# Designing a minibinder against a Flavobacteriaceae OmpA family protein

The target is an OmpA family protein from Flavobacteriaceae.

Target sequence: MNDFAKSILFDTGKSTIKQVSFGTLASIKSVMNEYPFAKFRIEGHTDSTGSLATNERLSKERAAAVKDYLIANGVDASRLESEGFGPSRPVADNKTAAGRAQNRRTEVVVIK

Starting binder: PLPSPAALARNPEYLQYVLRRRLIRQIIRQYRRRGEEPPPGAESSPDLIPPPGLPEPPLTPEEEADDQ

The two are predicted to dock like this:
């Protein structure tokens, strides 16, 4: 298992974080506060539908929105990176609706 | 012997595990607070199992309250 609602949610085509995601973000911030020397990358991902150019832009903007939220909520900017990967790193089958939902995700990866 | 707390705090693999464990446990907690069963696979998730040679992290106060 890896992605049950661990995703930060956005409206279709948008980069504004939906309010239902703030519990998840609070848990992420809690870990970041517990380990103040650690650095993280926020990684944005899409499913394979739509154009590559749109998906690369959206994934990058969404990752940056999560990063900016964490900074606004007290995480040191020097500890965070963001990157968008569009559809290039699927974790499930893009041929099914369930797989596409799993691929539409934002991950937090420990860098160091 | 288990790594010291200071060594664990600098170990990226351990921190990634702590983060993933925290997130899956929060998801399970949210479903149970609503009186719902967690999604299939959540309670058997590999995210709950520490990597070889690494311990489970201490429970948070919220997790301790849920386990009462």
């Amino acid at each position: 298992m890896n992605d049950f609602a661990k995703s930060i949610l956005f409206d279709t085509g948008k980069s504004t974080i939906k309010q239902v995601s703030f519990g998840t973000l609070a848990s992420i911030k809690s870990v970041m506060n517990e380990y103040p020397f650690a650095k993280f990358r926020i990684e944005g991902h899409t499913d394979s539908t739509g154009s590559l150019a749109t998906n690369e832009r959206l994934s990058k903007e969404r990752a940056a929105a999560v990063k900016d939220y964490l900074i606004a909520n007290g995480v040191d900017a020097s500890r965070l990176e963001s990157e968008g990967f569009g559809p290039s790193r699927p974790v499930a089958d893009n041929k099914t609706a369930a797989g596409r939902a799993q691929n539409r995700r934002t991950e937090v990866v420990v860098i160091k | 012997p288990l790594p010291s707390p200071a060594a664990l705090a600098r170990n990226p693999e351990y921190l990634q595990y702590v983060l993933r464990r925290r997130l899956i446990r929060q998801i399970i907690r949210q479903y149970r607070r609503r009186g719902e069963e967690p999604p299939p696979g959540a309670e058997s998730s590999p995210d709950l199992i520490p990597p070889p040679g690494l311990p489970e992290p201490p429970l948070t106060p919220e997790e301790e309250a849920d386990d009462q």

The structures here are computed, and each effect on binding comes from a calculation on the modelled interface, not from an experiment.

## The binder's second helix and the loop beyond it

Problem: Trial 1 changes V to H at position 18 and Q to R at position 26, in the second helix, and S to P at loop position 45. V18 packs against target Y35, while Q26 only grazes target S27 and S45 grazes target M1. What happens?

Solution: Predicted affinity is higher, and this variant becomes the parent sequence. H18 adds a hydrogen bond to target Y35 and contact with target V31. R26 reaches target G23 and T24, hydrogen bonding to T24, while P45 remains peripheral. Either new bond may help.

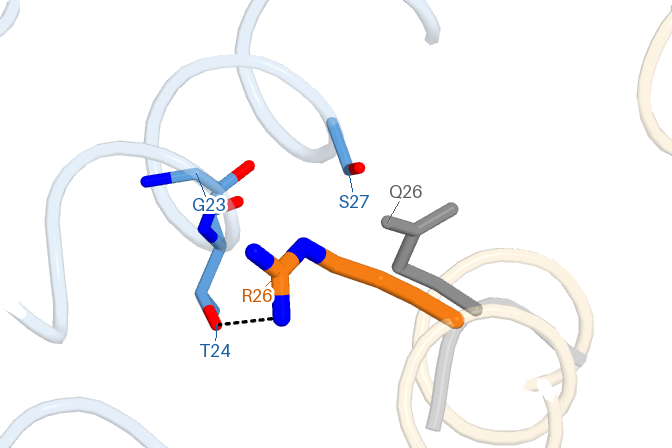
Q to R at position 26 near target G23, T24 and S27, with the old side chain gray, the new one orange and target residues blue. The close-ups each come from a single predicted structure, whose polar contacts are dashed; the description keeps to bonds found in a majority of the models.

Problem: Trial 2 makes R to I at position 22, R to V at position 26 and Y to F at position 31. R22 touches target S27 and V31 and hydrogen bonds to target S30, R26 holds target T24, and Y31 has no lasting contact. How do less polar side chains fare?

Solution: Predicted binding is much weaker, and the binder cannot be placed reliably. Losing the arginines' reach and hydrogen bonds is a plausible cause.

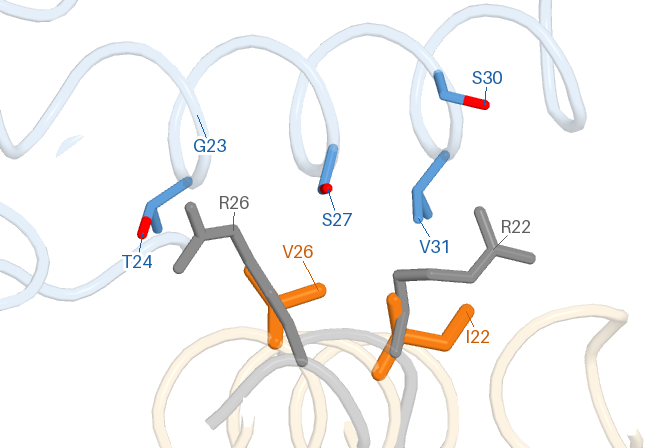
R to V at position 26 and R to I at position 22, near target T24, S30 and V31.

Problem: Trial 3 changes P to I at position 40, a loop site with no consistent target contact. What follows?

Solution: Predicted affinity is essentially unchanged, so the parent sequence stays. I40 only brushes target M1, probably too lightly to matter.

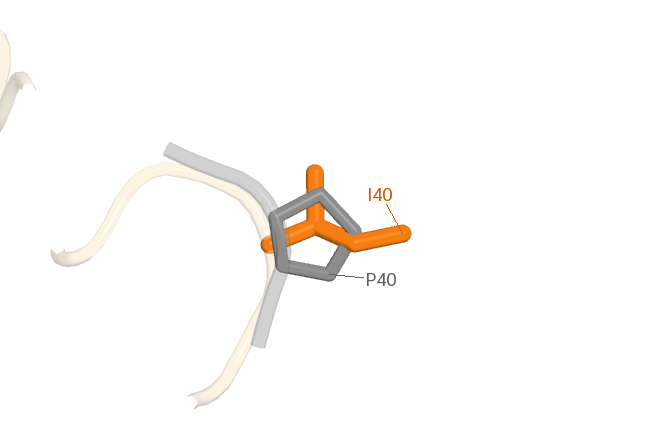
P to I at position 40, with no target residue near enough to draw.

## Where the second helix meets the target's helix and strands

Problem: Trial 4 changes L to I at position 15, where the leucine lies against target Y35 and V110. Does moving a methyl group matter?

Solution: Predicted affinity is much higher, and I15 joins the parent sequence. It keeps both partners and also reaches target F40. Branching closer to the backbone seems to fit this hydrophobic patch better.

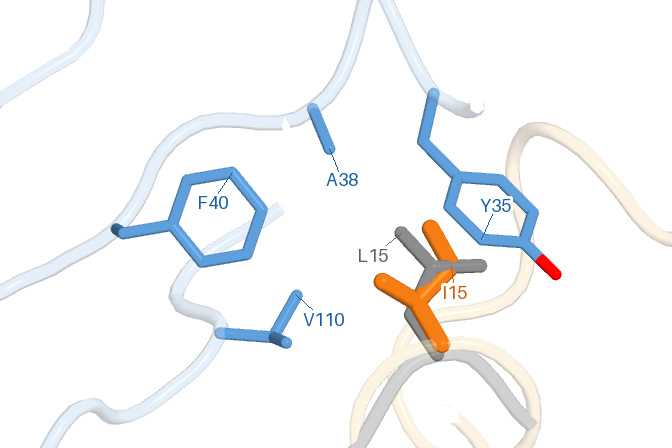
L to I at position 15, among target Y35, A38, F40 and V110.

Problem: Trial 5 changes R to Q at position 22. The arginine now forms a salt bridge with target E34, besides contacting target S30 and V31. What does a neutral amide do here?

Solution: It makes predicted binding much weaker. Q22 hydrogen bonds to target S27 and S30 and still touches V31, but the salt bridge is gone. Neutral bonds apparently cannot replace the charge pair.

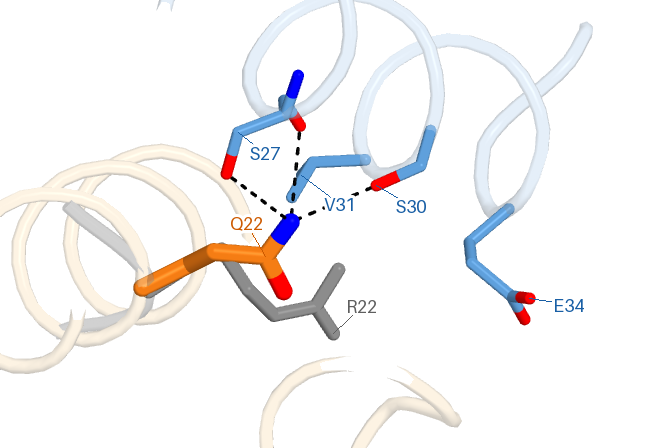
R to Q at position 22, near target S27, S30, V31 and E34.

Problem: Trial 6 makes Q to L at position 16, L to M at position 19 and R to K at position 20. Q16 hydrogen bonds to the backbone of target V108 and V110, L19 nestles against target I28, V31 and V108, and R20 grazes target F4. What results?

Solution: Predicted affinity is much lower. M19 adds target M32 and F40 to its partners and K20 stays marginal, but L16 hardly meets the strand. Leucine's side chain cannot hydrogen bond, which is the likeliest cost.

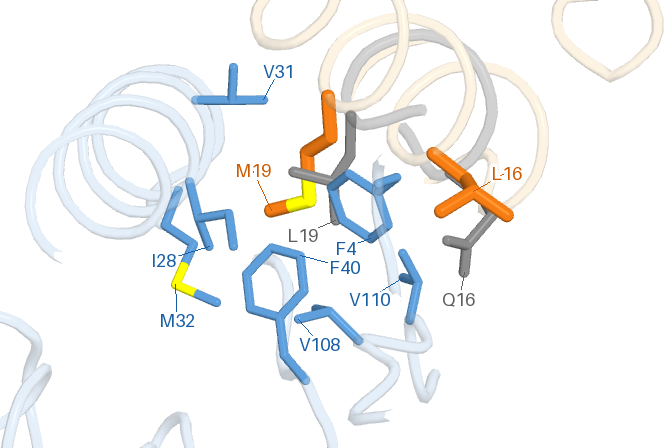
L to M at position 19 and Q to L at position 16, near target I28, V31, V108 and V110.

Problem: Trial 7 makes I to V at position 15, Q to F at position 16 and P to E at loop position 57. I15 contacts target Y35, F40 and V110, Q16 bonds to the target strand, and P57 skims target Y35. How does this compare?

Solution: Predicted binding is far weaker, with no dependable model of the complex. Valine may underfill the patch, and phenylalanine cannot supply glutamine's bonds, though neither is tested alone.

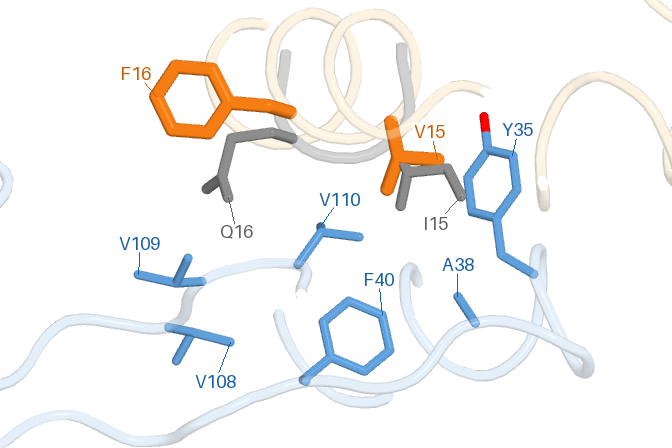
Q to F at position 16 and I to V at position 15, overlaid on the parent's pose near target Y35, F40, V108 and V110.

Problem: Trial 8 changes L to R at position 23, which rests on target F4 and I28. What does a charge do here?

Solution: Predicted affinity is lower. R23 keeps target I28 and hydrogen bonds to the backbone of target T106, but loses F4. The new bond probably fails to repay placing a charge on a hydrophobic surface.

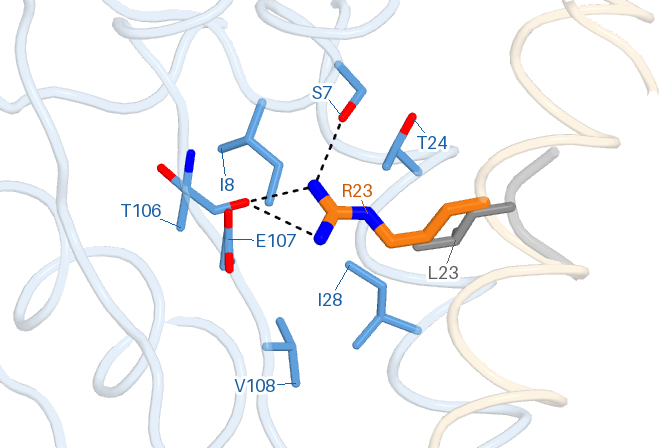
L to R at position 23, near target I28, T106 and V108.

Problem: Trial 9 makes L to A at position 8, in the first helix, P to S at position 12 and L to V at position 19. L8 lightly touches target Y35, P12 skims target V110 and K112, and L19 packs against target I28, V31 and V108. What is the effect?

Solution: Predicted binding is much weaker, and the binder's placement is uncertain. L19 has the closest contacts of the three, so shortening it is the leading suspect.

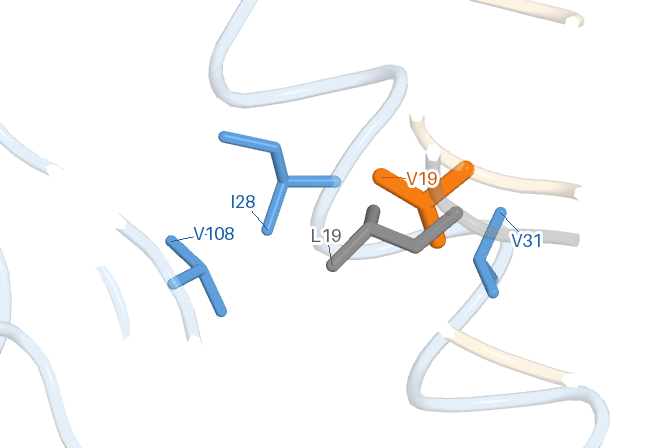
L to V at position 19, overlaid on the parent's pose near target I28, V31 and V108.

Problem: Trial 10 makes I to R at position 15, R to H at position 22 and I to V at position 27. I15 occupies the patch at target F40, R22 pairs with target E34, and I27 lies on target D3 and F4. What happens?

Solution: Predicted affinity is far lower, and no trustworthy pose emerges. A charge in the hydrophobic patch and a short, mostly neutral histidine opposite target E34 could each contribute.

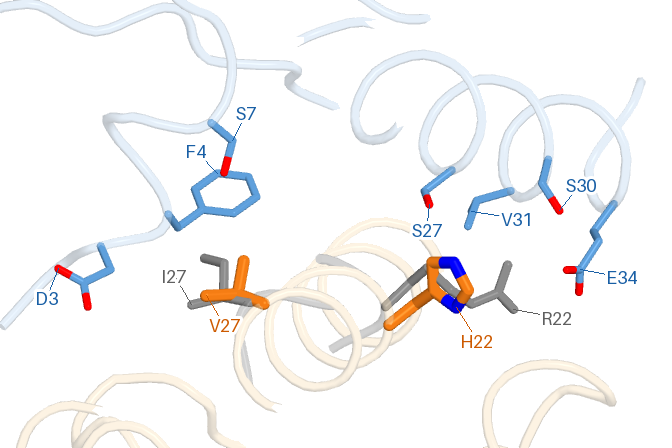
I to V at position 27 and R to H at position 22, overlaid on the parent's pose near target D3, F4, S30 and E34.

Problem: Trial 11 makes I to L at position 15, L to I at position 23 and I to Q at position 28. I15 touches target Y35, F40 and V110, L23 touches target F4 and I28, and the binder's I28 has no regular partner. How does the variant fare?

Solution: Its predicted binding is weaker. L15 loses target F40, I23 keeps leucine's partners and Q28 finds none. The binder's R10 also leaves target F37, and R26 loses its bond to target T24. Undoing trial 4 probably explains part of the decline.

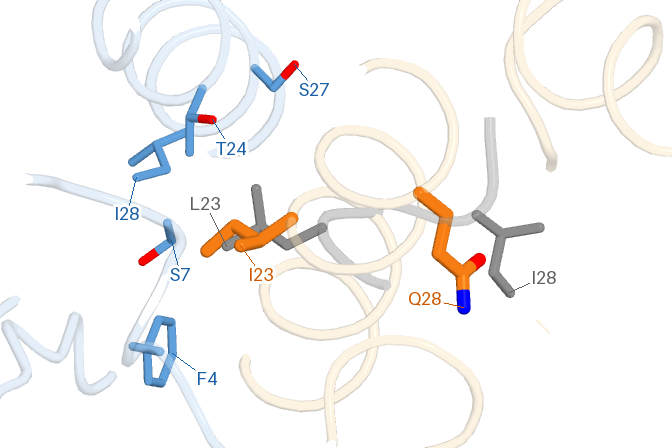
L to I at position 23 and I to Q at position 28, near target F4, S27 and I28.

## The face toward the target's N-terminus

Problem: Trial 12 makes I to T at position 24, I to N at position 27 and Q to E at position 30. Of the old residues, only I27 has steady contacts, with target D3 and F4. What comes of more polar side chains?

Solution: Predicted affinity is higher, and all three changes enter the parent sequence. N27 packs against target F4 and A5 and hydrogen bonds to the F4 backbone, and the binder's R34 now meets F4 too. T24 only grazes target A5 and E30 has no stable partner, so N27 is the likeliest contributor.

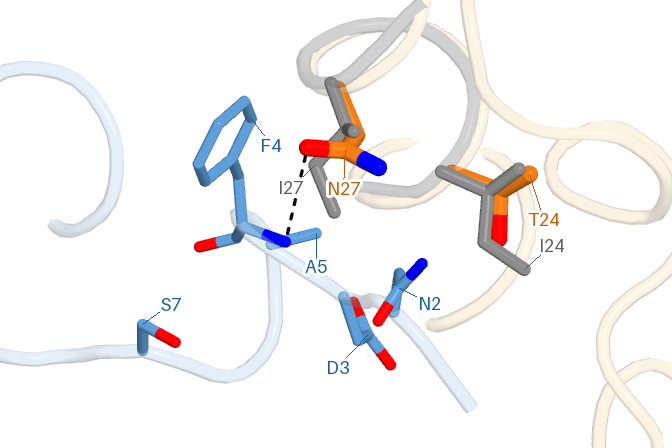
I to N at position 27 and I to T at position 24, near target D3, F4 and A5.

Problem: Trial 13 makes P to Y at position 12, R to H at position 22 and N to Y at position 27. P12 packs against target V110 and K112, R22 bonds to target S30 and E34, and N27 to the target F4 backbone. How do aromatic rings compare?

Solution: Predicted binding is much weaker. Y12 keeps proline's partners, but H22 merely rests on target S27 and V31, and Y27 on target A5. The binder's R34 also loses target F4. The missing polar bonds probably account for much of this.

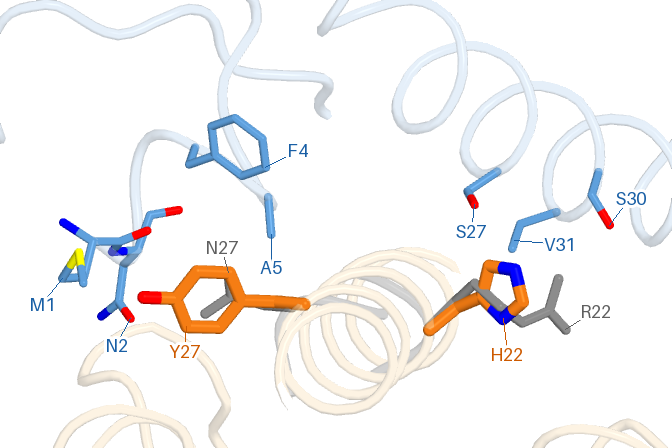
N to Y at position 27 and R to H at position 22, near target F4, A5, S27 and V31.

## The first helix and the rim of the interface

Problem: Trial 14 makes R to Q at position 10, L to M at position 23 and P to S at loop position 46. R10 lies on target F37, L23 on target A5 and I28, and P46 has no lasting contact. What follows?

Solution: Predicted affinity is lower. Q10 loses target F37, M23 shifts to target K6 and T24 while keeping I28, and S46 remains unengaged. Either the lost aromatic contact or methionine's different fit could be responsible.

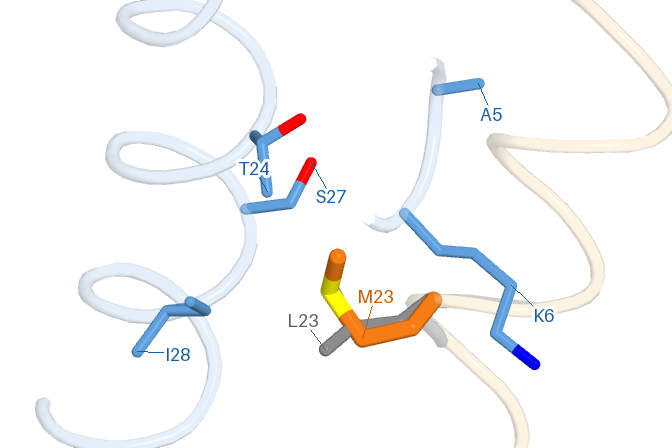
L to M at position 23, near target A5, K6, T24 and I28.

Problem: Trial 15 makes L to H at position 8, R to N at position 10 and Y to H at position 14. L8 brushes target Y35, R10 lies on target F37, and Y14 packs against Y35. What is the result?

Solution: Predicted binding is far weaker. H8 still brushes target Y35, but N10 and H14 hold no steady contact, and the binder's R22 loses its salt bridge. The smaller side chains may fall short of the target's aromatic loop.

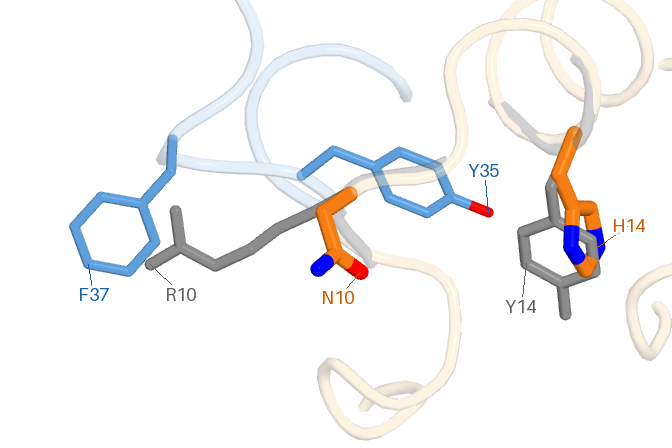
Y to H at position 14 and R to N at position 10, near target Y35 and F37.

Problem: Trial 16 makes A to D at position 9, R to K at position 10 and R to M at position 22. A9 grazes target Y35, R10 touches target F37, and R22 contacts target S30, V31 and E34. What happens?

Solution: Predicted affinity is much lower. D9 packs against target Y35, K10 keeps target F37, and M22 lies on target S27, I28 and V31 without polar bonds. As trial 5 suggests, losing the salt bridge may be the main cost.

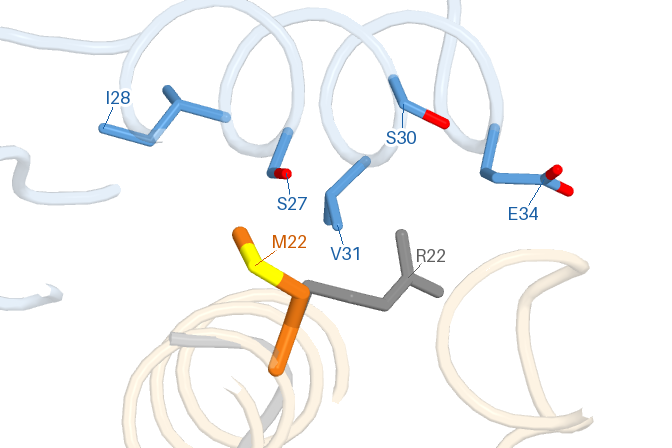
R to M at position 22, near target S27, I28, S30, V31 and E34.

Problem: Trial 17 changes R to I at position 26, where arginine lies along target G23 and T24 and hydrogen bonds to T24. How does isoleucine compare?

Solution: Predicted binding is weaker. I26 contacts only target S27, which suggests that this site needs reach and a hydrogen bond donor.

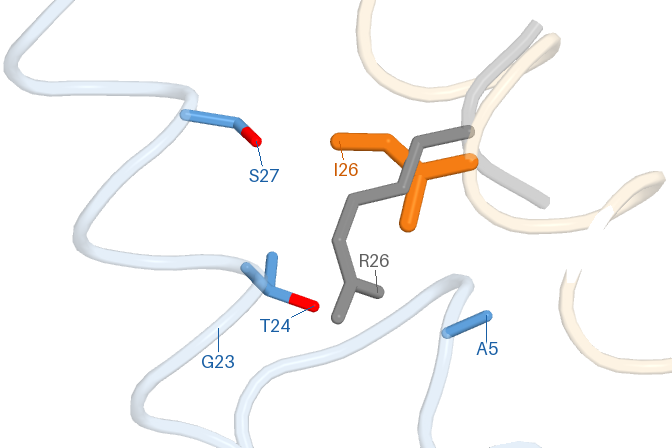
R to I at position 26, near target G23, T24 and S27.

Problem: Trial 18 changes Y to M at position 14, whose ring packs against target Y35. What does a flexible hydrophobic chain do here?

Solution: Predicted affinity is much lower. M14 makes no consistent contact, although the binder's H18 picks up target V31. Tyrosine's broad ring probably offers packing that neither methionine nor the smaller histidine reproduces.

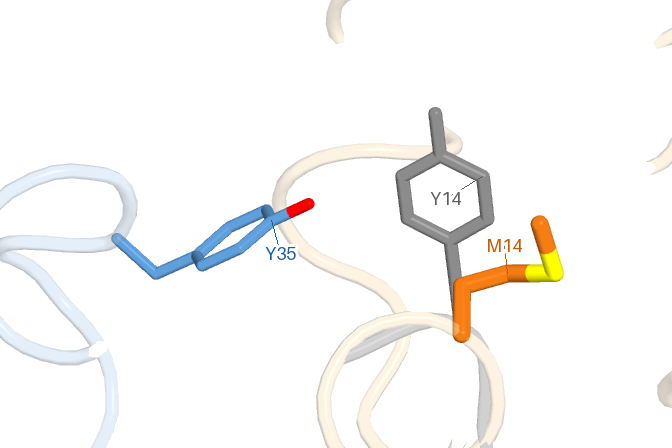
Y to M at position 14, beside target Y35.

## What the target wants

The best design comes from trial 12 and carries the changes of trials 1, 4 and 12. Its predicted binding is much stronger than that of the starting binder, and its interface is modelled with confidence.

Final binder: PLPSPAALARNPEYIQYHLRRRLTRRNIREYRRRGEEPPPGAESPPDLIPPPGLPEPPLTPEEEADDQ

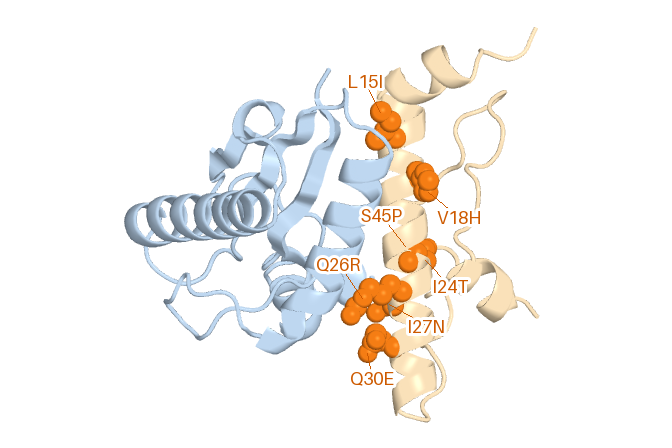
The final complex, with the target pale blue, the binder pale orange and side chains that differ from the start as orange spheres.

The predictions favor a binder whose second helix provides closely fitted hydrophobic side chains: isoleucine at 15 against target Y35, F40 and V110, leucine at 19 against target I28, V31 and V108, and leucine at 23 against target A5 and I28. Tyrosine at 14 covers target Y35.

Around these, they favor specific polar partners: arginine at 22 for target E34 and S30, and arginine at 26 for target T24. Support for the binder's Q16 at the target strand, H18 at target Y35, N27 at the target F4 backbone and R10 at target F37 is less direct, since each is changed only alongside other residues.

The predictions argue against removing the charge at 22, putting a charge at 23, shortening the side chain at 26 or giving up the tyrosine at 14. Extra packing does not appear to make up for losing a well-placed salt bridge or backbone hydrogen bond.